Mutations in a minibinder against ribosomal protein uL23

The target was the bacterial large ribosomal subunit protein uL23.

Target sequence: MNFNHFIIKPVVTEKSSQAWENGKYTFVVSNDANKVAIKNAIREIYGVRVVDVNVRPTPQKVRVVGRGREIVKRKAVKKATITLEPGIKLDFYKFQK

Starting binder sequence: SMTVEEYVARFLEKYPQYANPEYIMHIPVAAYNKKKGASDEEIREAVDDLPDYVADDIMEGLQ

In silico complex, binder last:
């Protein structure tokens, strides 16, 4: 019970990066995270206000194609897609000089 | 203590080559996790999507 971090890592793929144009960003989050915890963490990490959070189970390695008992052997985590205020982006190039 | 934003700015002064979208998304999360008590192993696993030399630089920059 020593972990107060809810955001594990960003999901940076071609698919997820296309959603950045709509102010939507996806993260791997702790199974223990709820929407409030995720909003607070994003504000601490990036300093931005989150207007919506969609949390869903992660399809492991097998993709969501059909189902039986074929569960990927990775630990269970969740994905969260956050939506920022209109016109707000995670733009980090302002730190570049 | 230093905010995540302050850490990222200092990190990019040392490693300006990582100021692109792929790497810059990871760095603030790594700093946050360090502040929240994640172990170095947990943080390293979270940046395993990146080349080893980039992940090494991130781990060093977390000081």
């Amino acid at each position: 019970m020593n972990f107060n971090h809810f955001i594990i890592k960003p999901v940076v793929t071609e698919k997820s990066s296309q959603a950045w144009e709509n102010g939507k960003y996806t993260f791997v989050v702790s199974n223990d995270a709820n929407k409030v915890a995720i909003k607070n963490a994003i504000r601490e990490i990036y300093g931005v206000r989150v207007v919506d959070v969609n949390v869903r189970p992660t399809p492991q390695k097998v993709r969501v194609v059909g189902r039986g008992r074929e569960i990927v052997k990775r630990k269970a985590v969740k994905k969260a897609t956050i939506t920022l205020e209109p016109g707000i982006k995670l733009d980090f190039y302002k730190f570049q000089k | 203590s230093m905010t995540v934003e302050e850490y990222v700015a200092r990190f990019l002064e040392k490693y300006p080559q990582y100021a692109n979208p792929e790497y810059i998304m990871h760095i603030p999360v790594a700093a946050y996790n360090k502040k929240k008590g994640a172990s170095d192993e947990e943080i390293r696993e979270a940046v395993d999507d990146l080349p080893d030399y980039v992940a090494d630089d991130i781990m060093e920059g977390l000081q």

Every structure and every effect on binding described here was computed, and none was measured.

When E42I and D48P were modeled together, the complex was destabilized. Binder position 42, in helix 3, went from grazing the target's F3 and H5 to packing against F3. But proline at loop position 48 gave up a salt bridge to the target's K9, and the neighboring D49 lost its own, while the binder's N33 stopped packing on target H5. The new hydrophobic contact may not have repaid these losses. The starting sequence remained the working design.

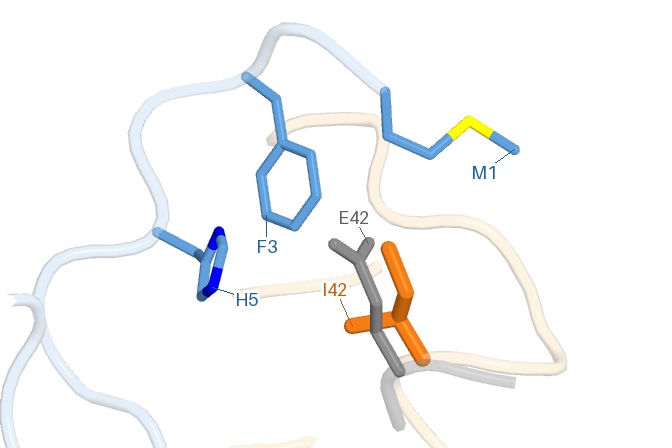
E42I beside target M1, F3 and H5, with the old side chain in gray, the new one in orange and target residues in blue. Each close-up shows one of several predicted models, with close polar atoms joined by dashes; only those that persist from model to model count as bonds in the text.

With P21G and A38I applied, predicted binding was greatly reduced. The binder's P21, in helix 2, had rested on the target's W20, and its loop residue A38 on the target's H5. The mutant could not be placed reliably. Glycine may have loosened the helix, or isoleucine may have crowded a spot suited to alanine.

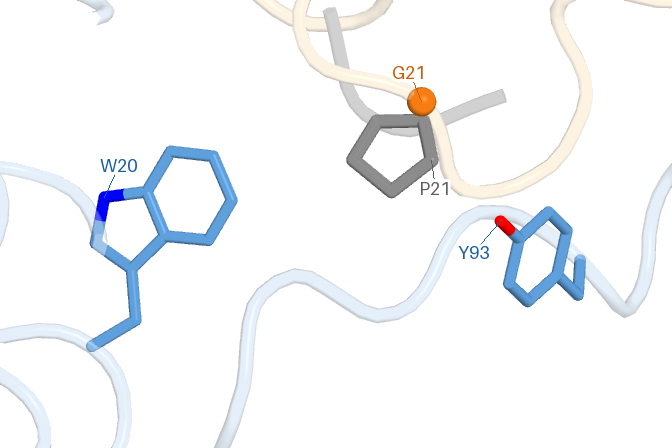
P21G, laid onto the working design's pose, with target W20 and Y93.

Upon mutation to H26Q and Y32I, the modeled complex formed far less readily. In binder helix 2, H26 had packed against the target's P10, and Y32 had lain across the target's A41, E44 and I45. No dependable pose emerged. Both mutations removed a flat ring, which may have mattered on these surfaces, but their effects could not be separated.

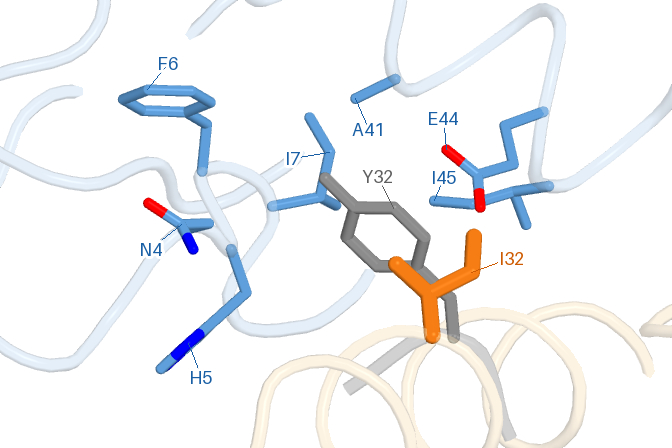
Y32I, laid onto the working design's pose, with target residues including A41, E44 and I45.

The M25W change was predicted to hurt binding. Methionine, in binder helix 2, had nestled among the target's P10, V12, W20, Y25, F27 and F92, with a backbone hydrogen bond to target Y46. Tryptophan kept that bond and gained packing on Y46 and L90, but lost Y25 and F27. A slender, flexible chain probably reached parts of this pocket that a broad ring could not.

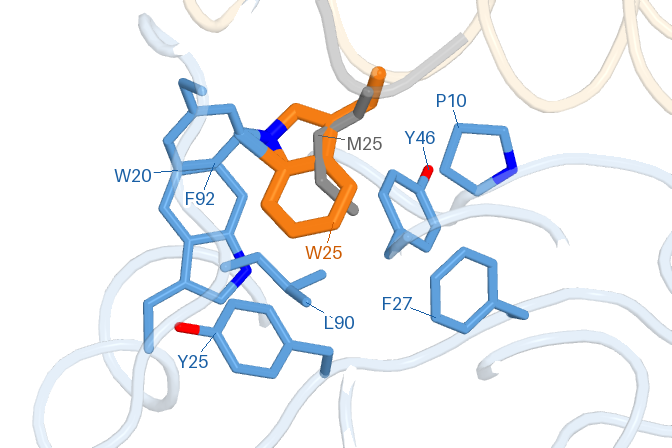
M25W among target P10, W20, Y25, F27, Y46, L90 and F92.

When M25F and H26D were modeled, the complex was strongly destabilized, and its arrangement became uncertain. Phenylalanine again put a rigid ring where methionine had fitted the pocket, while aspartate replaced the histidine on the target's nonpolar P10 with a charge. Either could have been costly.

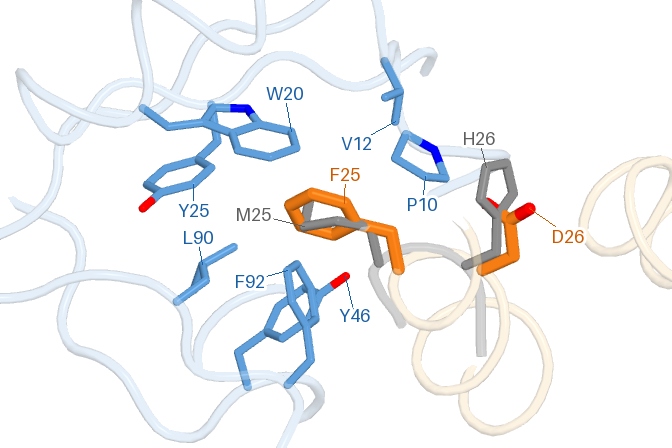
M25F and H26D with target residues including P10, V12, W20 and F92.

With Y32Q and A46D applied, expected binding fell sharply, and no trustworthy pose was found. Glutamine removed the binder ring that had covered the target's A41, E44 and I45. In binder helix 3, aspartate introduced a charge where alanine had touched the target's I8. Both mutations plausibly disrupted nonpolar packing.

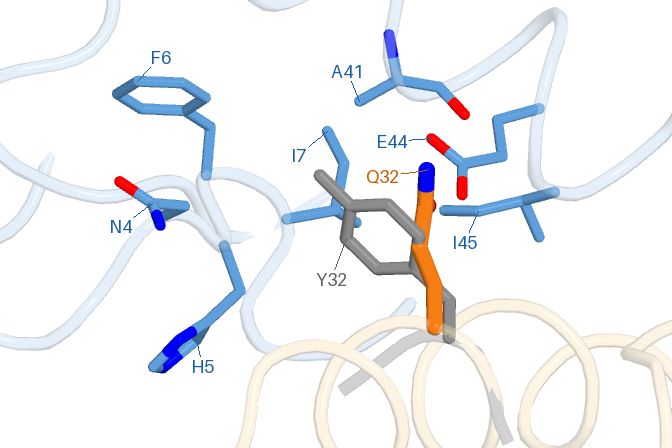
Y32Q, laid onto the working design's pose, with target residues including A41, E44 and I45.

Upon mutation to L12I and V29A, the predicted complex formed less readily. In binder helix 1, position 12 exchanged a glancing contact with target F95 for packing on target Y93, and the binder's E5 lost F95. In helix 2, V29 had packed on the target's I7 and I45, whereas alanine only brushed I8, I45 and Y46. The smaller side chain may have left this hydrophobic patch underfilled.

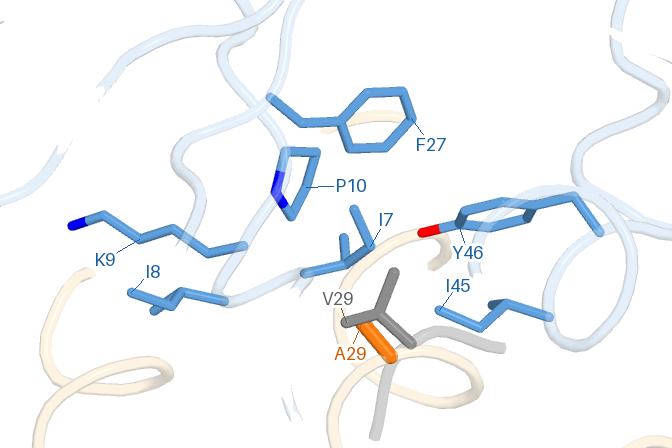
V29A with target residues including I7, I8, I45 and Y46.

The I24W change was about neutral for predicted binding. Isoleucine, in binder helix 2, had packed on the target's F92, and tryptophan spread over Y46, L90, D91 and F95 as well. The binder's L12 and A19 also reached F92, but its M25 lost target F27. Wider coverage may have been offset by a poorer fit in the neighboring pocket, and the mutation was not kept.

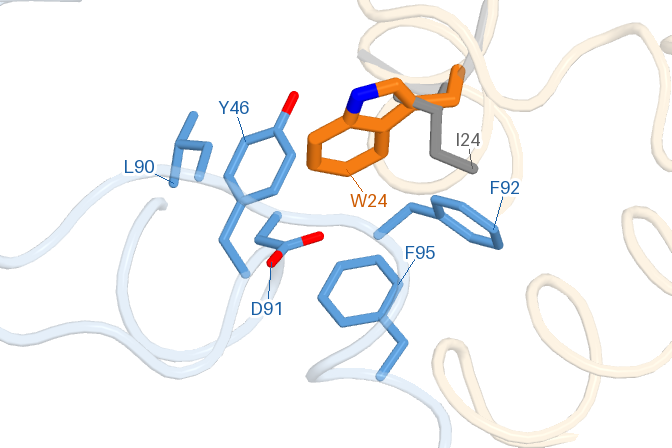
I24W with target Y46, L90, D91, F92 and F95.

When E5R was modeled, the complex was stabilized. This position in binder helix 1 packed on the target's F95 both before and after, and the binder's P21 lost its contact with target W20, so the contacts did not explain the gain. Arginine's long chain and flat, charged tip can suit an aromatic neighbor, though that was only a possibility here. E5R entered the working design.

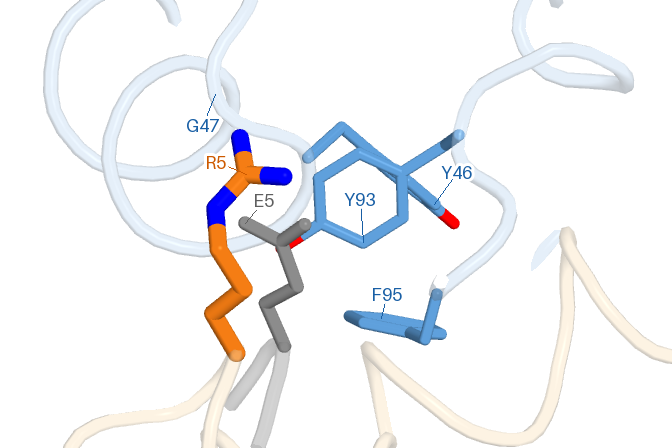
E5R with target Y46, G47, Y93 and F95.

With Y15F and E42P applied, predicted binding was greatly reduced, and the mutant had no reliable placement. The binder's Y15, in a loop, had made no lasting target contact, while its E42 now packed on the target's H5. Proline could have distorted helix 3, or losing the tyrosine hydroxyl could have unsettled the binder's own fold.

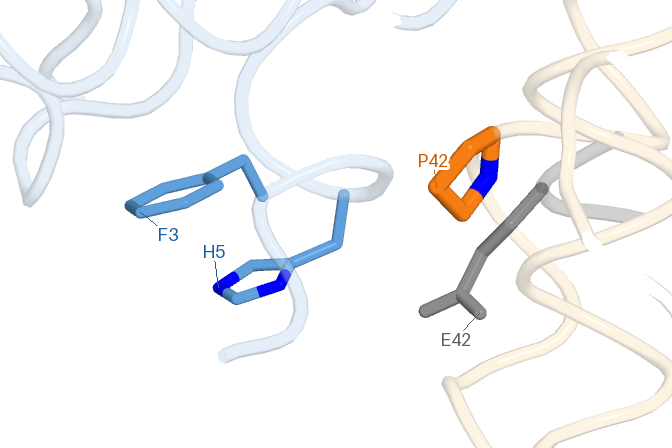
E42P with target F3 and H5.

Upon mutation to V4W and M25R, the modeled complex formed far less readily and lacked a credible pose. The binder's V4, in helix 1, had packed on the target's I45, and its M25 on the target's P10, W20, Y25, F27 and L90. Burying arginine's charge among those residues would probably be costly, although the bulky tryptophan may also have contributed.

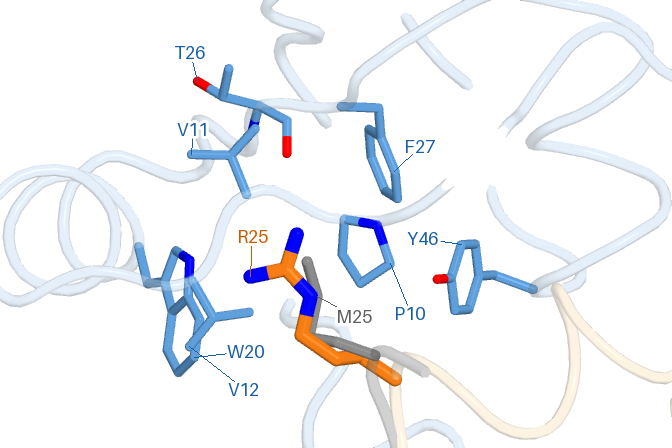
M25R, laid onto the working design's pose, with target residues including P10, W20, F27 and Y46.

The E42G change was essentially neutral for predicted binding. Glycine gave up the packing on target H5. Elsewhere, the binder's E13 gained a salt bridge to target K97, its V29 shifted from target I45 to P10, and its M25 lost target L90. The glutamate side chain at 42 thus appeared dispensable, and the working design stayed as it was.

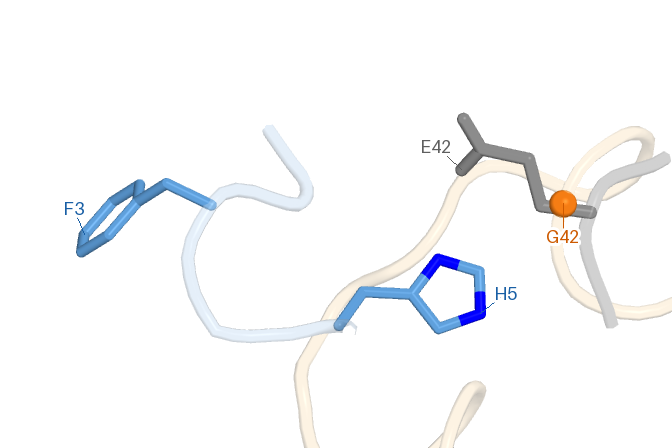
E42G with target F3 and H5.

When P16N and E42K were modeled, the complex was destabilized. Binder loop position 16 had no persistent target contact in either form, and lysine at 42 lost target H5. The binder's V4 left target I45, although its Y32 and A38 gained hydrogen bonds to target E44 and H5, respectively. Since glycine had lost H5 harmlessly, the added positive charge or a looser loop seemed likelier causes.

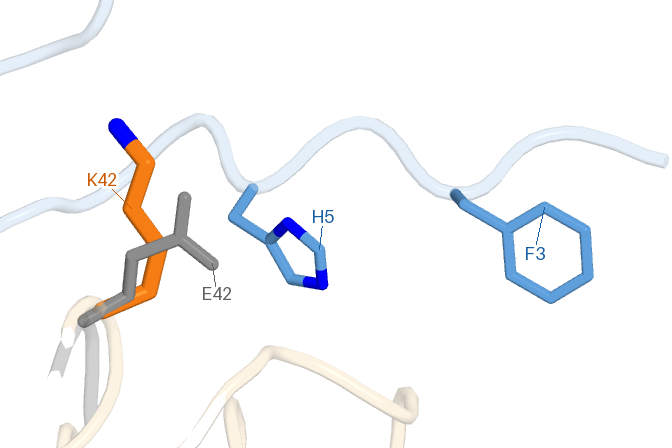
E42K with target F3 and H5.

With L12P and A19S applied, expected binding was reduced. The binder's L12 had packed on the target's F95, and proline lost that contact, while serine at loop position 19 merely skimmed target Y93 where alanine had made no steady contact. Other contacts shifted both ways, including the loss of binder V4 from target I45. Proline may have disturbed helix 1 as well as removing a hydrophobic side chain.

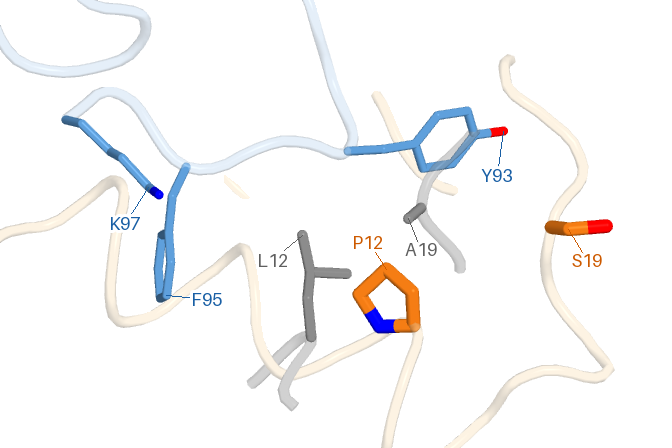
L12P and A19S with target Y93, F95 and K97.

Upon mutation to E13V and E42D, the modeled complex formed about as readily. Valine in binder helix 1 lost only a faint contact with the target's K97, and aspartate at 42 still packed on the target's H5. The binder's V29 slipped off target I45. Both substitutions seemed tolerable at these peripheral sites, but neither was adopted.

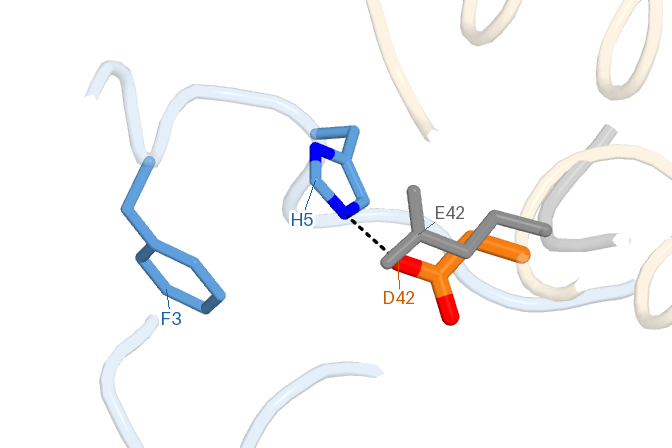
E42D with target F3 and H5.

The A46M change was predicted to hurt binding. Alanine, in binder helix 3, had sat lightly against the target's I8, K9 and P10, and methionine packed on H5 and I8. Helix 2 gained some contacts, but the binder's E42 and E45 lost theirs with target H5 and I8, respectively. The longer side chain may have displaced its neighbors rather than filled an empty space.

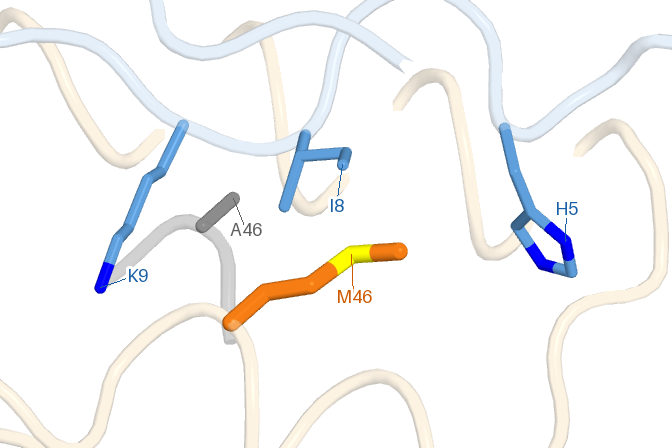
A46M with target H5, I8 and K9.

When V4L and P28A were modeled, the complex was stabilized. Leucine in binder helix 1 kept the contact with target I45, and alanine in helix 2 kept target Y46 and added F95. The binder's A9 formed a backbone-to-backbone hydrogen bond with F95, its E22 reached target V12, and its M25 packed on Y46, though contacts with target A41 and L90, and that of binder V29 with I45, were lost. Removing a proline may have let helix 2 settle better, but neither mutation was tried alone. Both joined the working design.

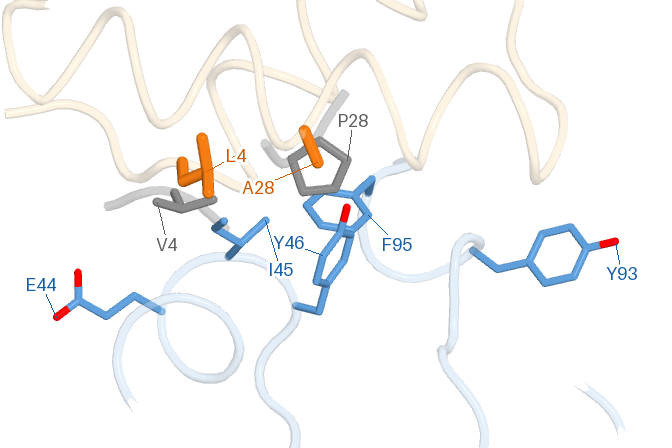
P28A and V4L with target E44, I45, Y46, Y93 and F95.

With L12Y and I24M applied, predicted binding was reduced. Tyrosine at binder position 12 lost leucine's packing on the target's F95, and methionine at 24 kept target F92 but also lost F95. The binder's A9 hydrogen bond and A28 packing on F95 disappeared too, as did the contact of M25 with Y46 through packing. The residues surrounding F95 thus seemed to work together, and these mutations were set aside.

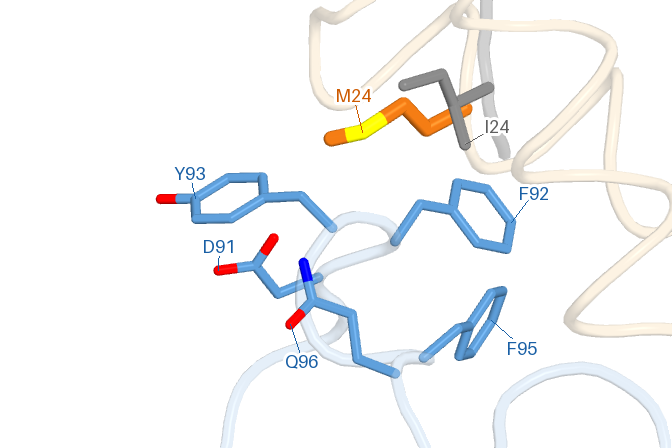
I24M with target D91, F92, Y93, F95 and Q96.

The best design carried V4L, E5R and P28A. It had a confidently modeled interface and was predicted to bind far better than the start.

Final binder sequence: SMTLREYVARFLEKYPQYANPEYIMHIAVAAYNKKKGASDEEIREAVDDLPDYVADDIMEGLQ

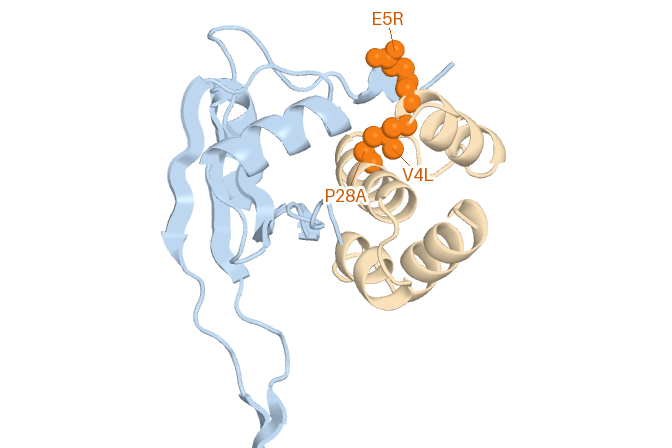
The final complex, with the target in pale blue, the binder in pale orange and the side chains that differ from the start as orange spheres.

Overall, the predictions favored a binder whose helix 2 lay along the target's hydrophobic surface, with a flexible methionine at 25 among target P10, W20, Y25, F27, Y46 and F92. They favored nonpolar residues around the target's F95, namely binder V8, L12, I24 and A28, supported by the backbone of A9, with binder L4 on target I45. Arginine was preferred to glutamate at binder position 5, even though it ended up near the like charge of target K94.

The favored design also kept binder H26 and V29 against target P10 and Y32 across target E44 and I45, although these were only ever changed in pairs of mutations. Its polar contacts ran from binder N33 to the backbone of target I7, from K36 to target E44, and from D49 to target K9. Binder position 42 tolerated glycine or aspartate.

The predictions argued against tryptophan at binder position 25 and methionine at 46. Less certainly, because other mutations accompanied them, they disfavored phenylalanine or arginine at 25, charge at 26 or 46, a smaller residue at 29, loss of the ring at 32, and new prolines at 12, 42 or 48. Close fit appeared to count for more than added bulk.